# Mutating an antibody against a STAS domain-containing protein

The target is a STAS domain-containing protein from Actinomycetes.

Target sequence: MDAAGAEPLIRTAELRITRIRRPPGLKIEGVVDVHTHRHLRTALEAIGSTGGDLQLELSQLEFLDLGGLRMLIAFARTRDEGHHVELTGLAPHLRNVIALVGWDATPGLRLGAHRVN

Starting antibody Fv, numbered sequentially along each chain: VH: EVQLVESGGGLVQPGGSLRLSCAASGFTFSKYDMNWVRQAPGKGLEWVGEILKEVFGYTTHYAESVKGRFTISRDDSKNSLYLQMNSLKTEDTAVYYCARDVPIFKGEDIIQAGFDPWGQGTTVTVSS VL: DIVMTQTPLSLSVTPGQPASISCKSSQSLEYIVGKTALNWVLQKPGQSPQRLIYEASNRASGVPDRFSGSGSGTDFTLKISRVEAEDVGVYYCMQQYGLSTFGQGTKLEIK

Predicted complex (target, then binder):
Amino acid sequence: MDAAGAEPLIRTAELRITRIRRPPGLKIEGVVDVHTHRHLRTALEAIGSTGGDLQLELSQLEFLDLGGLRMLIAFARTRDEGHHVELTGLAPHLRNVIALVGWDATPGLRLGAHRVN
Amino acid sequence: EVQLVESGGGLVQPGGSLRLSCAASGFTFSKYDMNWVRQAPGKGLEWVGEILKEVFGYTTHYAESVKGRFTISRDDSKNSLYLQMNSLKTEDTAVYYCARDVPIFKGEDIIQAGFDPWGQGTTVTVSS
Amino acid sequence: DIVMTQTPLSLSVTPGQPASISCKSSQSLEYIVGKTALNWVLQKPGQSPQRLIYEASNRASGVPDRFSGSGSGTDFTLKISRVEAEDVGVYYCMQQYGLSTFGQGTKLEIK
């Protein structure tokens, strides 16, 4: 039984992370907090060696703490020159936090289509 | 060849402060997450905390027993890891080890591979 | 926190005989099918800890093949097929599923 998202990289009670291929990246679902940061790290490590632009699809995130957000921003900041990490499906309140702390100008970060609700 | 060396241990009174250092050599320090682990006299190992590498924003996590009192930091340009310990208590008496977190990559897979190497440890004694 | 419970806490073994150490976690350590965040660590007398087993069953470099790890979910076992004098020390299981935690340790002695 394999959905269009293929087999997950992380599947716990709290967090599911699936590799996506076109464009390459991750779909991140569930809860990111201090107890699941290690799993987020594991998934980011798995795609970090992939060259080029990456997408992080966040429309099914239930919760992302500030620490988790910082990890995603830092991951984007450290991409090779000329390449981006696009965050899609980001909840409006998280876009507001990114702007408030000044992370919206992060090199390598692209804020894509946002979540409507 | 891959080596971690702790320093800065000593005798300190309750309520005092102490800063431990961990010098890394033989590997590219900036590419690894790092940990502190302690061992009280006659007791088992207790994880103290971690600091992630730059690509993960130097994110830190702490055991509940030290949260708010201990701060982990790193200086990648000096291949060094630090533990700032404040408001020390007698139960913080221990040998403190630094340890490198070792992910293993197989193509697109990653395996969490424990801690390797460990340092030799530095002793902190908190007593009146 | 994830609680790691080891049994026995102390073990006295005749050289050449097998030894077995159990570790039980308070929750599953499987973070994806076939990948389990369970490690075994040995601390020999007067020495720093050293890695033995990672991902429940993989021997670290330089670890003799008489050491083997097994288990999944919440129940894990470290086995030594024939104990040698150099195997004395304290064995810890450690999880890396969440914030790392250790078992209480199992002291292995030669009888």

All structures and binding effects here are computed predictions, and none has been tested experimentally.

## 1. Heavy D33Y and light Y97L

For heavy D33Y with light Y97L, predicted binding is lower. Heavy Y33 hydrogen-bonds to target E45 but gives up the aspartate's salt bridge to target R41. Light L97 still touches target H39 but no longer reaches T12. Either loss could matter. The starting design remains the template, the best design so far and the base for the next candidate.

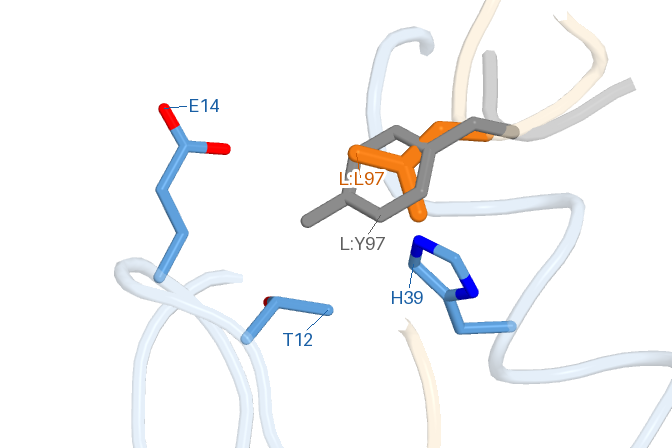
Light Y97L beside target T12, E14 and H39, with the old side chain gray, the new one orange and target residues blue. These views use one predicted model apiece and draw its polar contacts as dashes; a bond that most other predictions lack is treated as absent in the text.

## 2. Light I32Y

Bottom line on light I32Y: improved binding is predicted. The isoleucine in CDR-L1 rests against target L9, while tyrosine also covers neighboring P8. Broader contact with this nonpolar stretch of strand plausibly explains the gain. This candidate becomes the template.

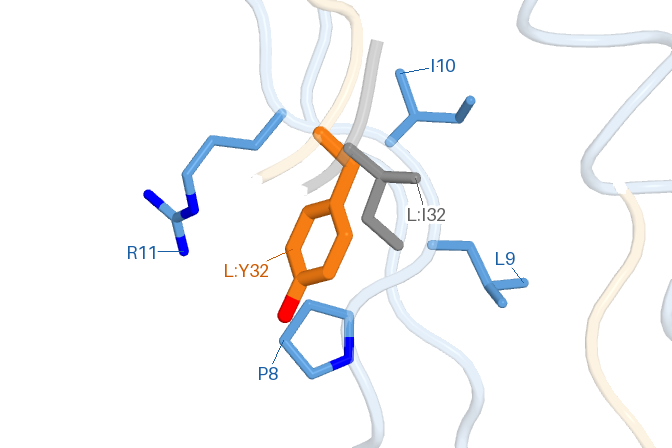
Light I32Y beside target P8, L9, I10 and R11.

## 3. Heavy L52W and I110K

Think of heavy L52W with I110K as a large downgrade to predicted binding. Tryptophan keeps leucine's contacts with target R41 and M71 and adds H37 and R38, but nearby heavy V55 loses its backbone hydrogen bond to target F75. Lysine touches only target T42, where isoleucine also covers E45 and A46. Crowding, lost packing or both could be responsible, and neither mutation is kept.

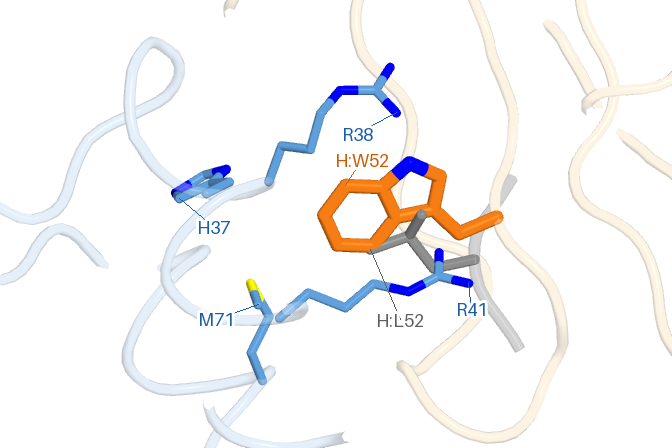
Heavy L52W among target H37, R38, R41 and M71.

## 4. Heavy V55T and light Y32L

Given heavy V55T and light Y32L, the antibody is expected to bind better. Light L32 keeps target P8 and L9 and adds R11. Heavy T55 preserves the backbone hydrogen bond and packing with target F75 but loses T78. The wider strand contact is a tempting explanation, though the two effects cannot be separated. Both mutations enter the template.

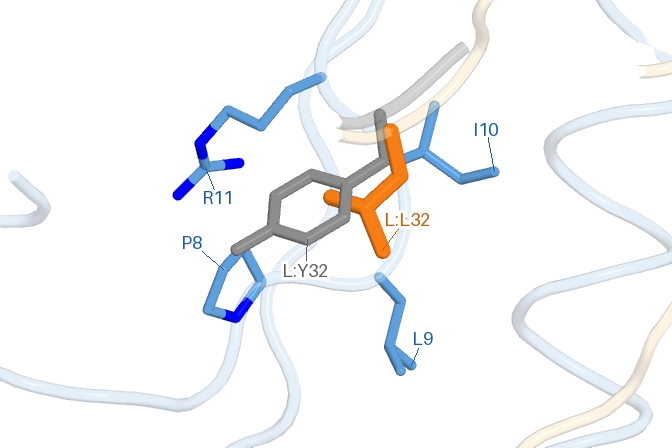
Light Y32L alongside target P8, L9, I10 and R11.

## 5. Light Y97F

For light Y97F, predicted binding is steady. Phenylalanine lies against target T12 and H39 just as tyrosine does, and its backbone gains a hydrogen bond to H39. The hydroxyl appears dispensable at this CDR-L3 position. With no clear gain, the template keeps tyrosine.

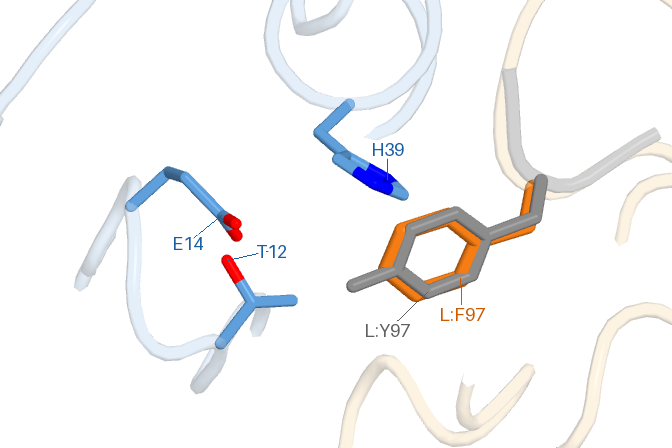
Light Y97F near target T12, E14 and H39.

## 6. Heavy F105Y

Bottom line on heavy F105Y: modeled binding is essentially unaffected. This CDR-H3 phenylalanine only grazes target E45, and tyrosine adds a hydrogen bond to it. The new bond may merely replace ones that both groups would make with water. The template stays.

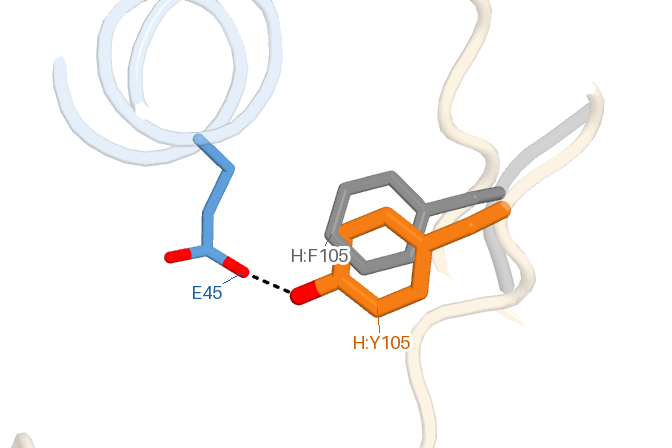
Heavy F105Y next to target E45.

## 7. Heavy F56A

Think of heavy F56A as a major downgrade to computed binding. The CDR-H2 ring nestles against target R41, L44, E45 and M71, all on helices, whereas alanine hardly reaches the surface. Heavy T55 also loses its hold on target F75. The ring probably both fills this space and steadies the loop, and the template retains it.

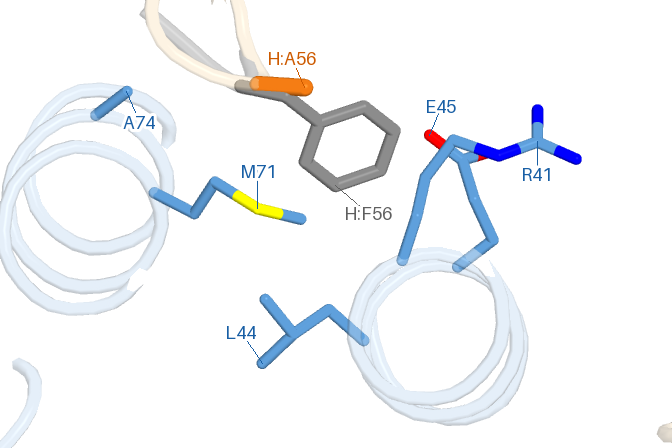
Heavy F56A facing target R41, L44, E45, M71 and A74.

## 8. Heavy L52E and E54N

Given heavy L52E and E54N, the antibody is predicted to bind far worse. Heavy E52 trades leucine's contact with target M71 for a salt bridge to R41, and heavy N54 drops the glutamate's contact with target T78. Heavy T55 again parts from target F75. The salt bridge apparently cannot repay the lost packing, though neither mutation can be blamed alone. The pair is discarded.

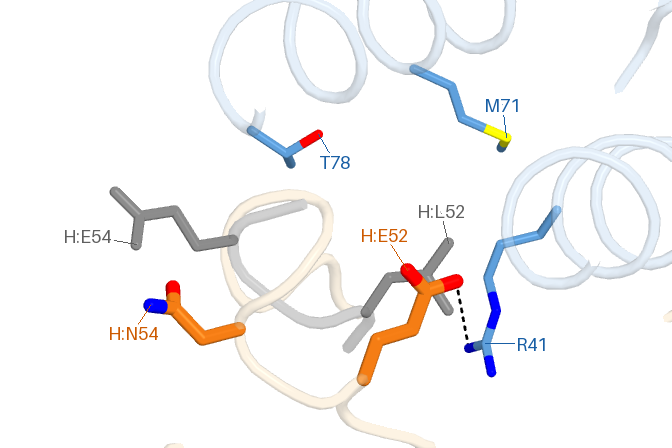
Heavy L52E and E54N with target R41, M71 and T78.

## 9. Heavy D101Y

For heavy D101Y, computed binding holds about level. Aspartate forms salt bridges with target R38 and R41, while tyrosine simply leans on R41. Light Q96 also loses contact with target R38. The contacts do not explain why this costs so little. The template is unchanged.

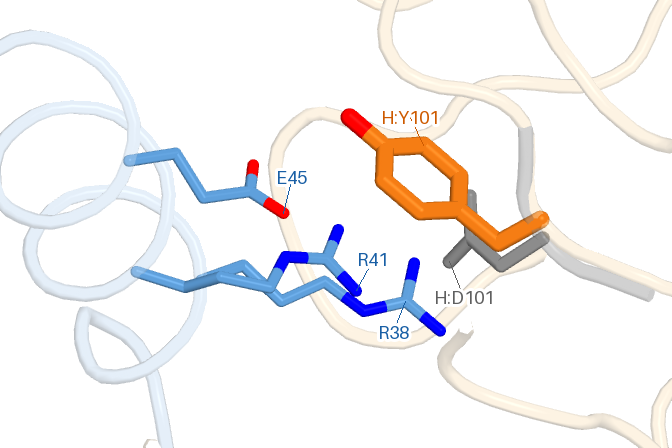
Heavy D101Y near target R38, R41 and E45.

## 10. Heavy D33N and light G98A

Bottom line on heavy D33N with light G98A: little change in predicted binding. Asparagine loses the salt bridge to target R41 but also removes a negative charge near target E45, so the effects may cancel. Light A98 keeps glycine's backbone hydrogen bond to target R38. Neither mutation is carried forward.

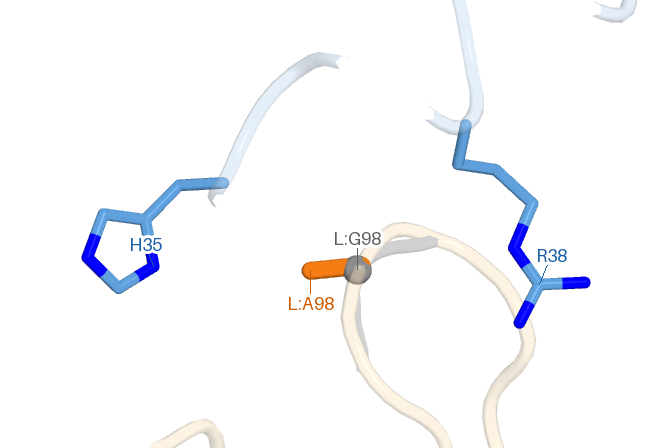
Light G98A beside target H35 and R38.

## 11. Heavy F105I and I110V

Think of heavy F105I with I110V as neutral for predicted binding. Heavy I105 skims target E45 as the ring does, and heavy V110 still covers target T42, E45 and A46. A slightly smaller branched side chain seems sufficient against this helix. The template stands.

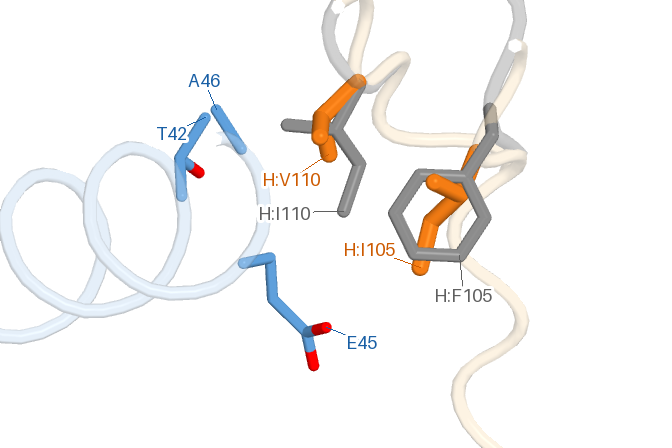
Heavy I110V and F105I against target T42, E45 and A46.

## 12. Heavy F56Y

Given heavy F56Y, the antibody is expected to bind much as before. Tyrosine preserves the ring's contacts with target R41, L44, E45 and M71 and adds hydrogen bonding to E45. Together with the alanine result, this suggests that the ring's packing is what counts. The template keeps phenylalanine.

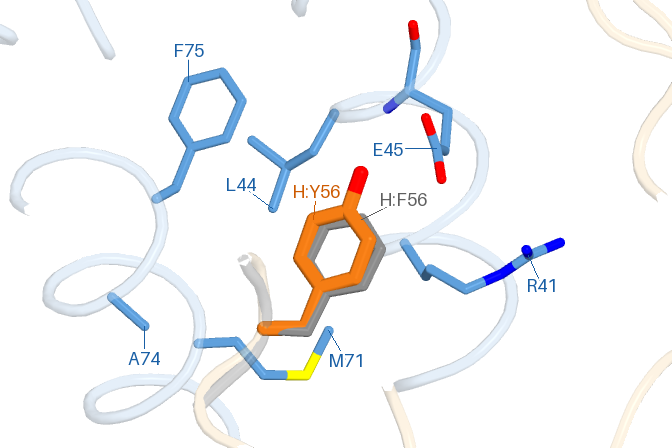
Heavy F56Y among target R41, L44, E45 and M71.

## 13. Heavy F105R

For heavy F105R, modeled binding is steady. In place of a glancing contact with target E45, arginine hydrogen-bonds to target S49 and the backbone of E45 and A46. As with tyrosine here, the cost of shedding water may offset the new bonds. The mutation is not kept.

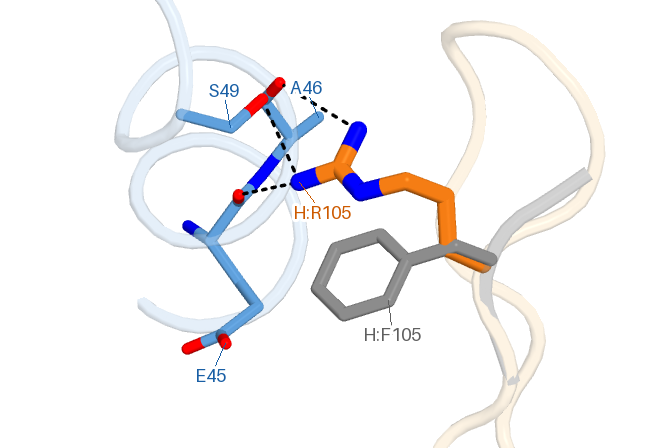
Heavy F105R near target E45, A46 and S49.

## 14. Heavy K53N

Bottom line on heavy K53N: much poorer predicted binding. This CDR-H2 lysine forms a salt bridge with target E45, while the shorter, neutral asparagine only brushes R41. Heavy D101 also loses its salt bridge to target R41. Lysine's reach and charge probably support the network of charges along this helix, and it stays in the template.

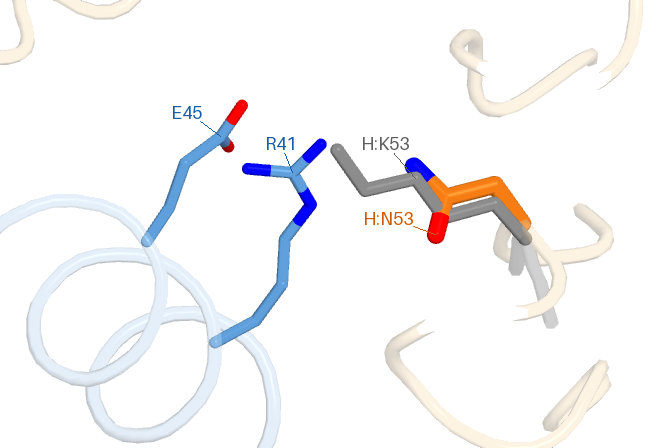
Heavy K53N facing target R41 and E45.

## 15. Heavy Q112S

Think of heavy Q112S as a neutral mutation for computed binding. Glutamine hydrogen-bonds to target T42, while serine makes no lasting contact. Heavy I110 slips off target T42 and E45, but heavy F105 settles against T42, perhaps compensating. The template keeps glutamine.

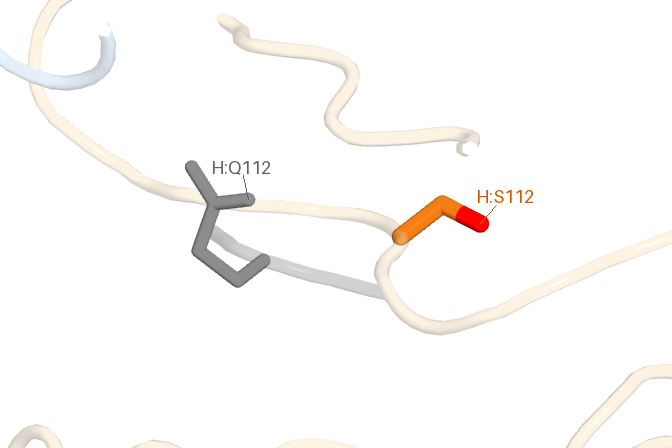
Heavy Q112S with the old antibody overlaid on the new pose and no target residue close enough to draw.

## 16. Heavy T55Q

Given heavy T55Q, the antibody is predicted to bind about equally well. Both residues touch target F75 and share a backbone-to-backbone hydrogen bond with it. That bond uses no side-chain atoms, which may explain the tolerance. The template is unchanged.

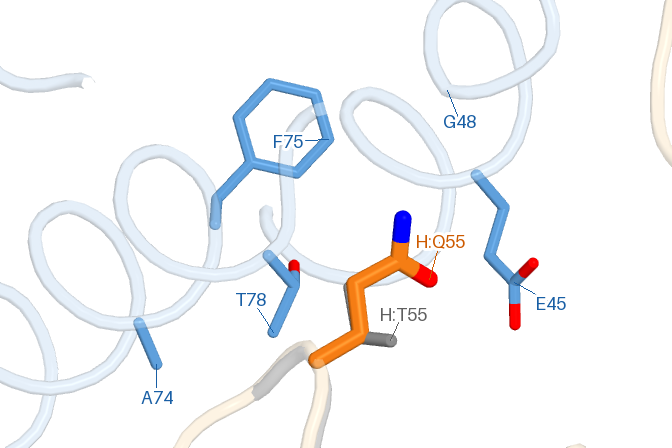
Heavy T55Q near target A74, F75 and T78.

## The best design

Candidate 4 is the overall best. It differs from the start by heavy V55T and light I32L, is predicted to bind far better, and has a confidently modeled interface.

Its sequence: VH: EVQLVESGGGLVQPGGSLRLSCAASGFTFSKYDMNWVRQAPGKGLEWVGEILKETFGYTTHYAESVKGRFTISRDDSKNSLYLQMNSLKTEDTAVYYCARDVPIFKGEDIIQAGFDPWGQGTTVTVSS VL: DIVMTQTPLSLSVTPGQPASISCKSSQSLEYLVGKTALNWVLQKPGQSPQRLIYEASNRASGVPDRFSGSGSGTDFTLKISRVEAEDVGVYYCMQQYGLSTFGQGTKLEIK

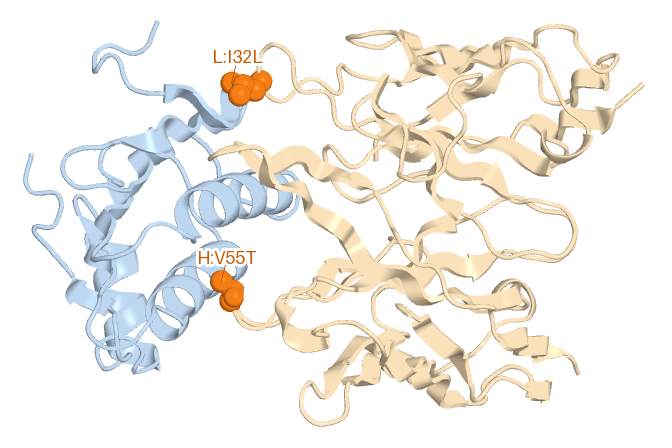
The whole complex, with the target pale blue, the antibody pale orange and the side chains of heavy V55T and light I32L as orange spheres.

## What this target wants

The predictions favor a well-seated CDR-H2 against the target's helices. That means a long, positive side chain at heavy 53 for target E45, a phenylalanine or tyrosine ring at heavy 56 for the patch around target L44 and M71, and a backbone at heavy 55 placed to bond with target F75. On the target's strand, they favor broad packing from light 32, with leucine in the best design.

Paired mutations give weaker support for leucine at heavy 52, a branched nonpolar residue at heavy 110 and a ring at light 97. Heavy 101, 105 and 112 tolerate the substitutions tried, and extra hydrogen bonds from heavy 56 or 105 bring no clear predicted gain.

Above all, the predictions argue against shrinking heavy F56 to alanine, replacing heavy K53 with a short neutral residue, or making changes that pull CDR-H2 away from target F75.